# Helices against a BLUF domain-containing protein

The starting design was a helical minibinder of 87 residues that rested its first and third helices against its target, a BLUF domain-containing protein from Brevundimonas. Every structure and binding outcome described here was predicted by computation, not measured.

Target sequence: MPTRLDRLVYRSVAVMPTEALAPLAELLGEAQRNNARDGLTGALAAHDGRFLQVVEGDSGYLDQLQRRLGRDRRHREIEVLDRRPIERRAFDAWTMASARITPSLAPELDALMTEATPSGDRIVGLMLEAVAPT

Starting binder sequence: SLNYTEEDDRQLSVLLDRALGQGERGEEIDLTDISRWARARSARVLDKSIEIFKVFRLLKAKSRAEFRTYSILIRLFEKLRRENGGR

The binder gathered around target L21, touching it with D9, L12, S13 and L16 from helix 1 and with I52 and F56 from helix 3. Helix 3 continued along a mostly nonpolar stripe that included target A25 and L28, ending beside the loop bearing target S98. Each round edited the best binder so far, called the template.

## The surface around target L21 and A25

Round 1 made the edits S13V and F56V. Binder S13 had touched target L21 and hydrogen-bonded to the backbone of target E19, while F56 had covered target L21, L24 and A25. Predicted binding after these edits was greatly reduced. The variant could not be placed reliably on the target. Losing either the hydroxyl or the broad aromatic ring may have been responsible.

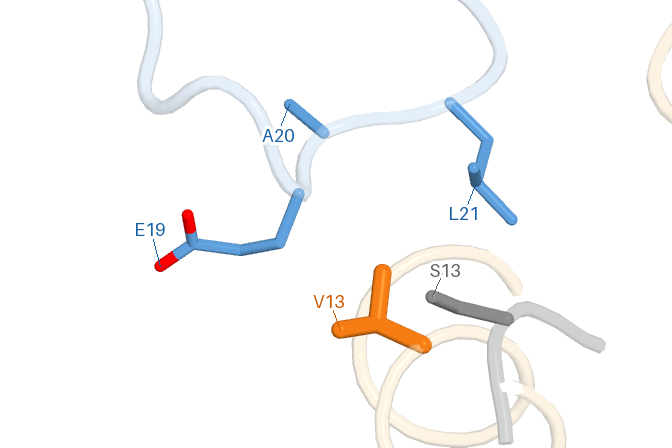
Binder edit S13V, with the old side chain in gray, the new one in orange, and target E19, A20 and L21 in blue. Dashes in these pictures mark polar contacts in a single prediction; the text counts only contacts that most of the models share.

Round 2 combined Y4E, A38F, V55I and L59F. Binder Y4 had touched target A22, and A38 had no consistent partner. V55 had met target A25, L28 and G29, while L59 had lain against target L28 and M96, its backbone bonded to target S98. The variant was predicted to be a far weaker binder than the template. No dependable pose emerged. Phenylalanine may have crowded position 59, but the effects could not be separated.

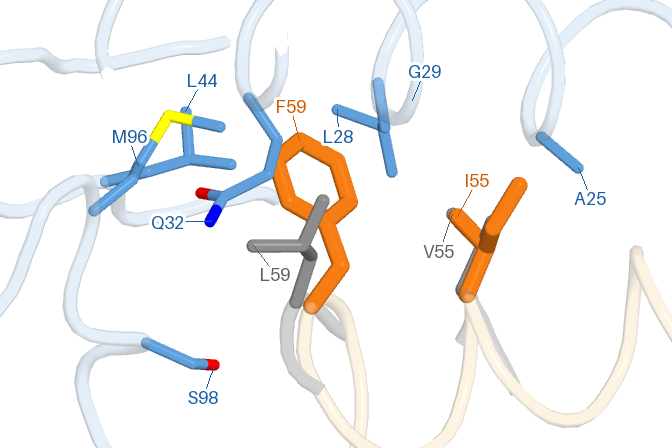
L59F and V55I laid onto the template's pose, near target A25, L28, M96 and S98.

Round 3 paired L16A with A61V. Binder L16 had touched target L21, and the backbone of A61, just beyond helix 3, had hydrogen-bonded to target S98. The pair weakened predicted binding. Neither new residue kept a steady contact, and the S13 hydrogen bond and some V55 packing also disappeared. Binder K60 and K62 reached target S98 and R100 respectively, apparently without making up the loss.

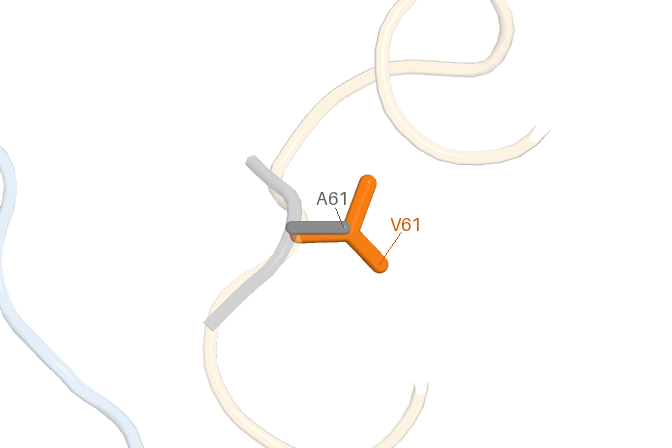
A61V, with the old binder laid onto the new pose and no target residue near enough to draw.

Round 4 tried D9V and V55M. Binder D9 had hydrogen-bonded to the backbone of target L21 and A22, and V55 had faced target A25, L28 and G29. Computed binding fell sharply, and the complex had no trustworthy arrangement. Aspartate is well suited to accepting hydrogen bonds from exposed backbone amides at the start of a helix, which valine's side chain cannot do. The longer methionine may also have fitted poorly.

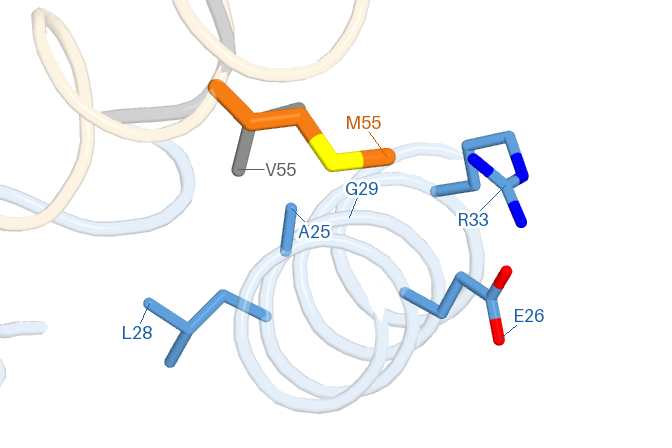
V55M laid onto the template's pose, beside target A25, E26, L28 and G29.

Round 5 introduced F56L and R64Y. Binder F56 had spanned target L21, L24 and A25, whereas R64, in helix 4, had only grazed target R100. This variant was modelled as much the weaker binder. L56 reached only target A25, and Y64 made no lasting contact. Binder L59 lost target M96 and A61 lost its bond to target S98, although K62 gained target R100. Leucine probably covered too little of the surface under the ring, though R64Y may have contributed.

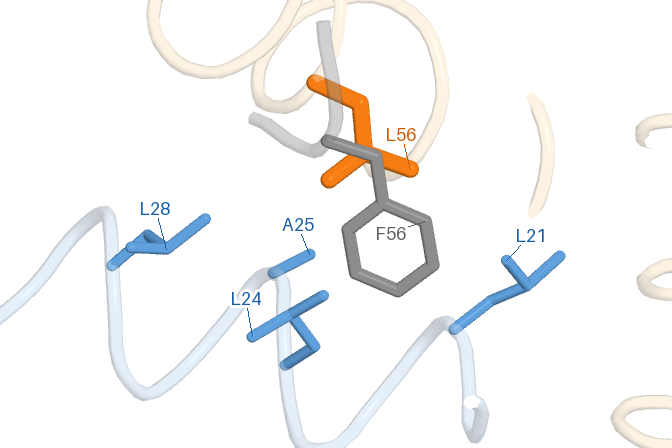
F56L against target L21, L24, A25 and L28.

## Along the face of binder helix 3

Round 6 made Y4W, K48R, I52P and L58H. Binder Y4 had touched target A22, K48 had formed a salt bridge with target E26, I52 had met target L21, A22 and A25, and L58 had leaned on target Q32. The edits greatly weakened predicted binding and left the pose unresolved. Proline was a natural suspect because it interrupts a helix's backbone hydrogen bonds, but it was not tested alone.

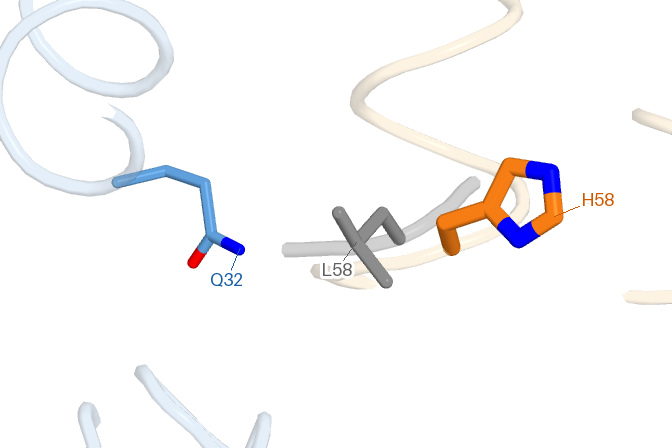
L58H laid onto the template's pose, next to target Q32.

Round 7 brought together D9N, F56N, L59D and R64H. Binder D9 and F56 had both engaged target L21, L59 had covered target L28 and M96, and R64 had brushed target R100. Expected binding was much reduced, with no credible placement. Asparagine and aspartate are costly to strip of water, so they probably suited the nonpolar surface under positions 56 and 59 poorly.

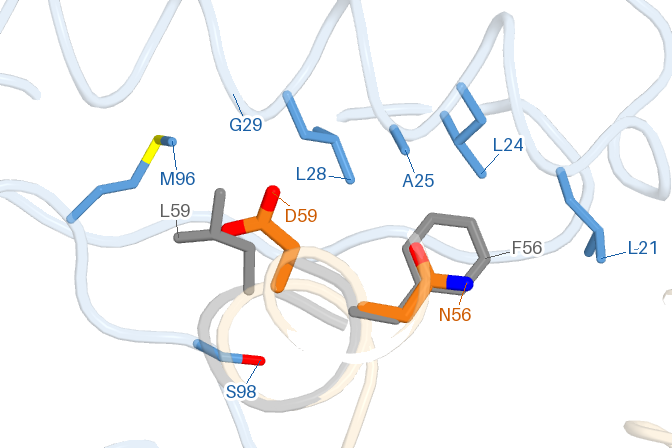
L59D and F56N laid onto the template's pose, with target L21, A25, L28 and M96.

Round 8 tested D9M and F56I. Binder D9 had held the backbone of target L21 and A22, and F56 had lain over target L21, L24 and A25. The resulting binder was predicted to be far weaker, and its contacts were too uncertain to read. Nonpolar character alone seemed insufficient: methionine lacks the carboxylate, and isoleucine lacks the ring's reach.

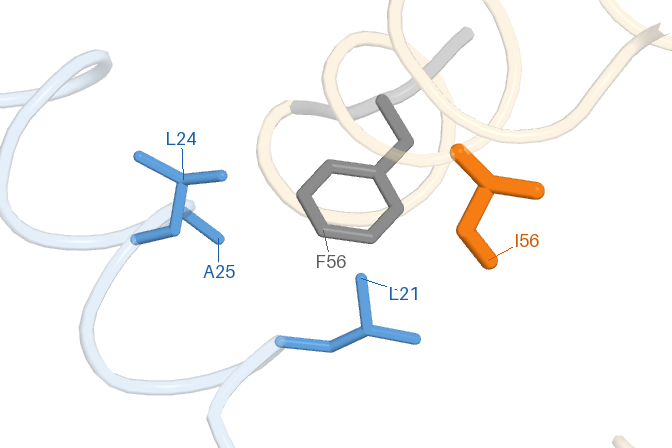
F56I beside target L21, L24 and A25.

Round 9 combined D9Q, K48G, V55W and L59K. The old residues had engaged, in order, the target backbone at L21 and A22, target E26, the stripe around target A25, and target L28 and M96. The set severely weakened computed binding, and no convincing complex formed. Plausible causes included glycine loosening the helix, tryptophan crowding the interface and lysine bringing charge to a nonpolar patch.

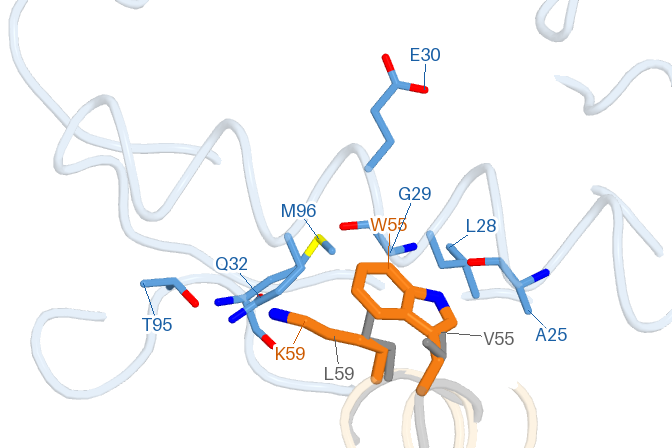
V55W and L59K laid onto the template's pose, near target A25, L28, G29 and M96.

## Between the target helix and the S98 loop

Round 10 made F56Y and K60R. Binder F56 had touched target L21, L24 and A25, and K60 had touched target L24. Predicted binding after these edits improved, and the variant became the template.

Y56 kept its ring against target L21 and A25 and added a hydrogen bond to the backbone of target L21. R60 met target L28 and hydrogen-bonded to target S98. Backbone-to-backbone bonds joined binder L59 to target S98 and binder K62 to target T134, while the S13 bond and some V55 packing were lost. Tyrosine may have helped by adding a polar anchor while preserving the ring, but the gain belonged to the pair.

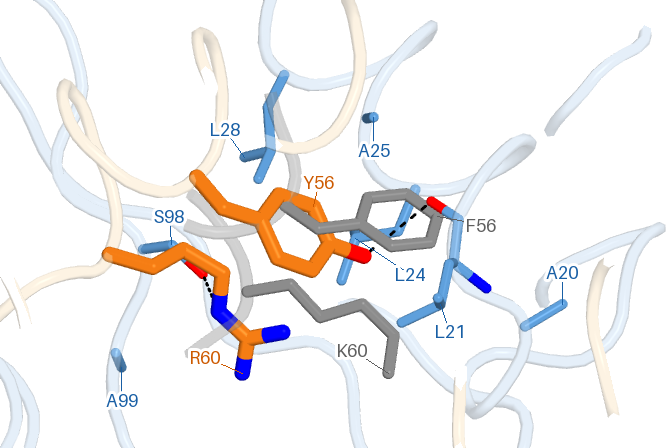
F56Y and K60R with target L21, A25, L28 and S98.

Round 11 applied K48N and V55K. Binder K48 had paired with target E26, and V55 had touched target A25. Against the new template, this was a far weaker predicted binder. N48 lost the salt bridge, while K55 still touched target A25. Either the missing ion pair or a charge against that nonpolar spot could have caused the drop.

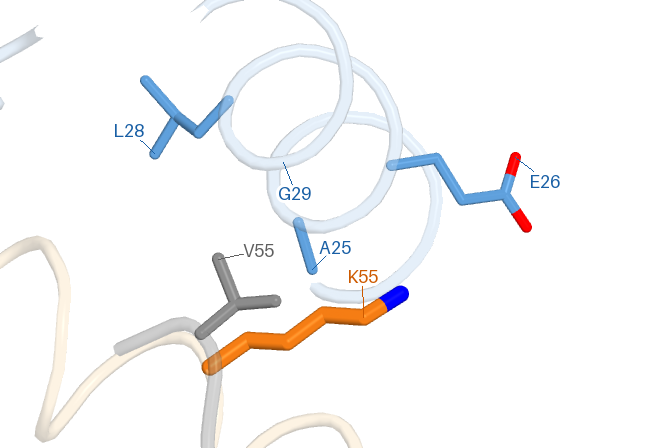
V55K near target A25, E26, L28 and G29.

Round 12 tried K48V and R60Q. Binder K48 had bridged to target E26, and R60 had contacted target L28 and S98. The edits had essentially no effect on predicted binding, and the template was kept. V48 made no stable contact and I52 slipped off target A25, but Q60 retained a hydrogen bond to target S98. The salt bridge thus appeared dispensable, pointing to V55K as the likelier problem in round 11, unless R60Q had masked a cost here.

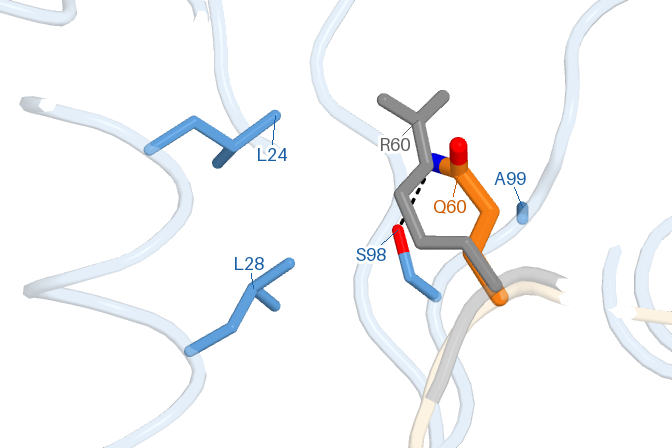
R60Q beside target L24, L28, S98 and A99.

Round 13 paired Y4V with I52L. Binder Y4 had rested on target A22, and I52 on target L21, A22 and A25. Modelled binding dropped steeply, leaving no reliable pose. Leucine matches isoleucine in size but branches farther from the backbone, so shape may have mattered at position 52. Removing the ring at position 4 was an equally open explanation.

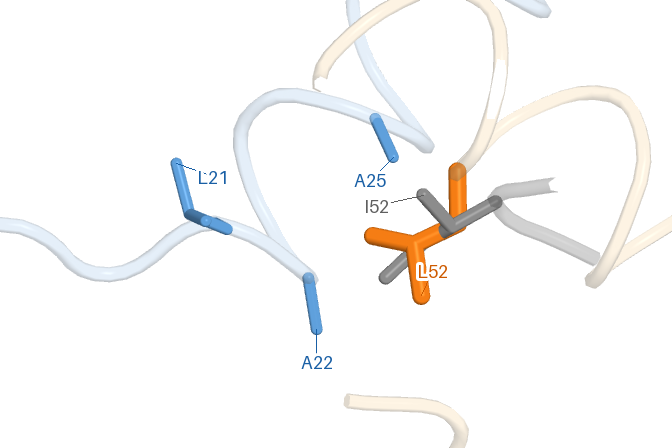
I52L against target L21, A22 and A25.

## The loop after binder helix 3

Round 14 introduced D9L and K62Y. Binder D9 had touched target A20 and bonded to the backbone of target L21 and A22. K62 had lain against target R100 and V131, sharing a backbone bond with target T134. The variant was expected to bind far more weakly, and its position was undetermined. Every replacement of D9 had accompanied a large loss, suggesting that the aspartate mattered, although it was never edited alone.

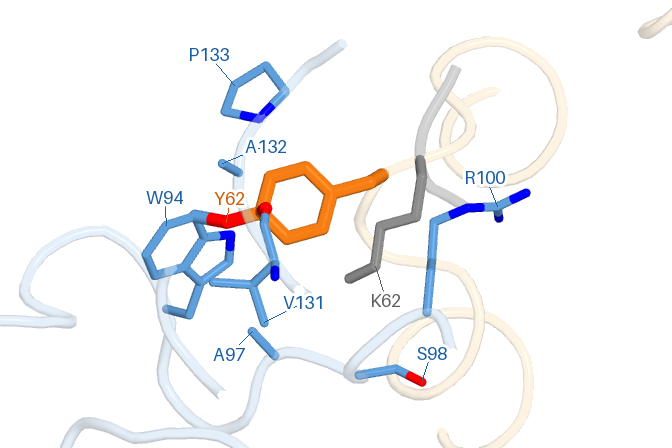
K62Y among target W94, S98, R100 and V131.

Round 15 made R60K and K62R. Binder R60 had engaged target L28 and S98, and K62 had contacted target R100, V131 and T134. Together the edits improved predicted binding, and both entered the template.

The restored K60 touched target L28 and S98 without the hydrogen bond. R62 kept its predecessor's contacts, bonded to the backbone of target V131 and added bonding from its own backbone to target T134. Arginine's broad guanidinium group readily donates hydrogen bonds to exposed carbonyls, which may explain the gain, though neither edit was isolated.

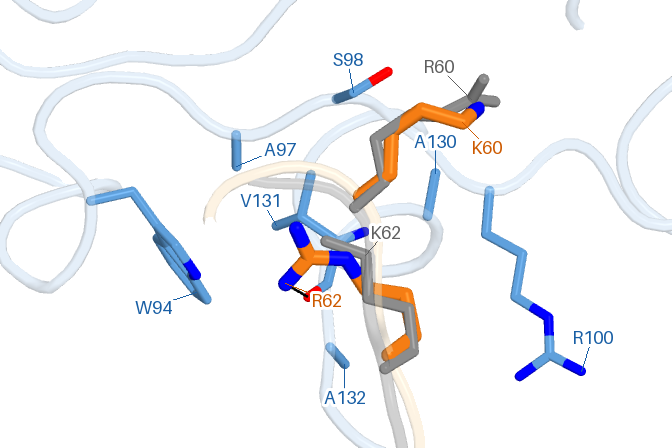
K62R and R60K with target S98, R100, A130 and V131.

## Where binder helices 1 and 3 meet the target

Round 16 combined S13A, I52V, V55I and K60E. Binder S13 had touched target L21, I52 had met target L21, A22 and A25, V55 had touched target A25, and K60 had reached target L28 and S98. Computed binding improved, and all four edits were carried into the template.

A13, V52 and I55 kept the same partners, and E60 hydrogen-bonded to target S98. Y56 gained contact with target L28 and a bond to the backbone of target A25, while R62 gave up its added bond to target T134. Trimming position 52 while enlarging 55 may have seated the tyrosine better, and alanine may have steadied helix 1. V55I, also present in round 2, was evidently acceptable in this setting.

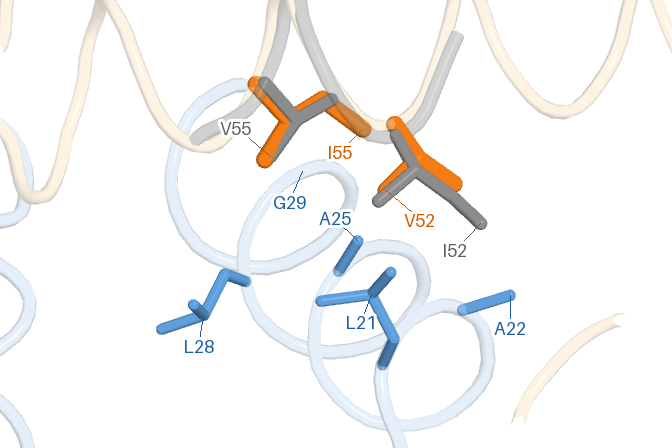
I52V and V55I against target L21, A22, A25, L28 and G29.

Round 17 tested L16E and V52A. Both old residues had touched target L21, and V52 had also met target A22 and A25. The variant was predicted to be much weaker than the template and had no well-defined pose. Adding charge beside target L21 while shrinking another of its neighbors probably spoiled its nonpolar enclosure.

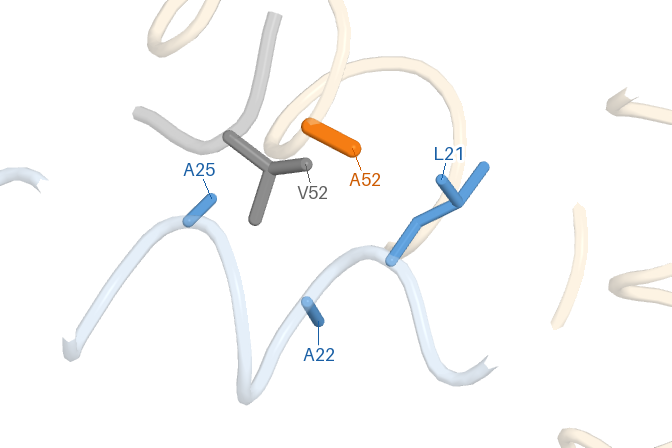
V52A beside target L21, A22 and A25.

## The whole interface

The best design came from round 16. It had a confidently modelled interface and far better predicted binding than the start, carrying S13A, I52V, V55I, F56Y, K60E and K62R.

Final binder sequence: SLNYTEEDDRQLAVLLDRALGQGERGEEIDLTDISRWARARSARVLDKSIEVFKIYRLLEARSRAEFRTYSILIRLFEKLRRENGGR

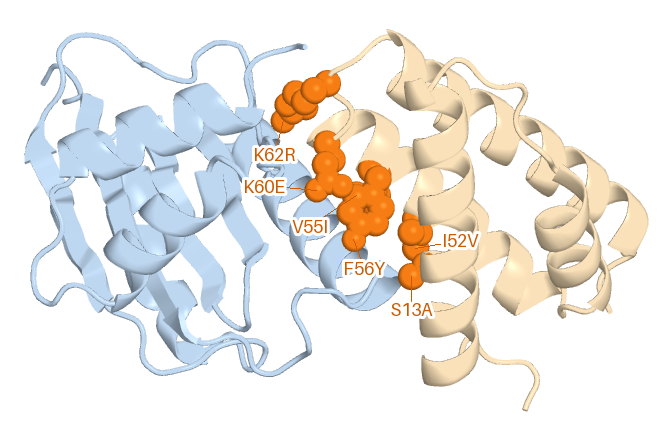
The final complex, with the target in pale blue, the binder in pale orange and side chains differing from the start as orange spheres.

Because edits always came in groups, preferences at single positions remained inferences. The predictions favored a nonpolar enclosure for target L21, built from binder L12, A13, L16 and V52, with D9 holding the adjacent target backbone. Along target A25 and L28, they favored valine or isoleucine at binder positions 52 and 55, an aromatic ring at 56, especially a hydrogen-bonding tyrosine, and leucine at 59.

Toward the target's loops, binder position 60 accepted long polar side chains of either charge or none. The best design used R62 to bond to the backbone of target S98 and V131, and E66 to form a salt bridge with target R100, while binder K48 seemed negotiable. The predictions argued against replacing binder D9, removing the ring at 56, putting charge at 16, 55 or 59, enlarging 55 beyond isoleucine, or placing proline, leucine or alanine at 52.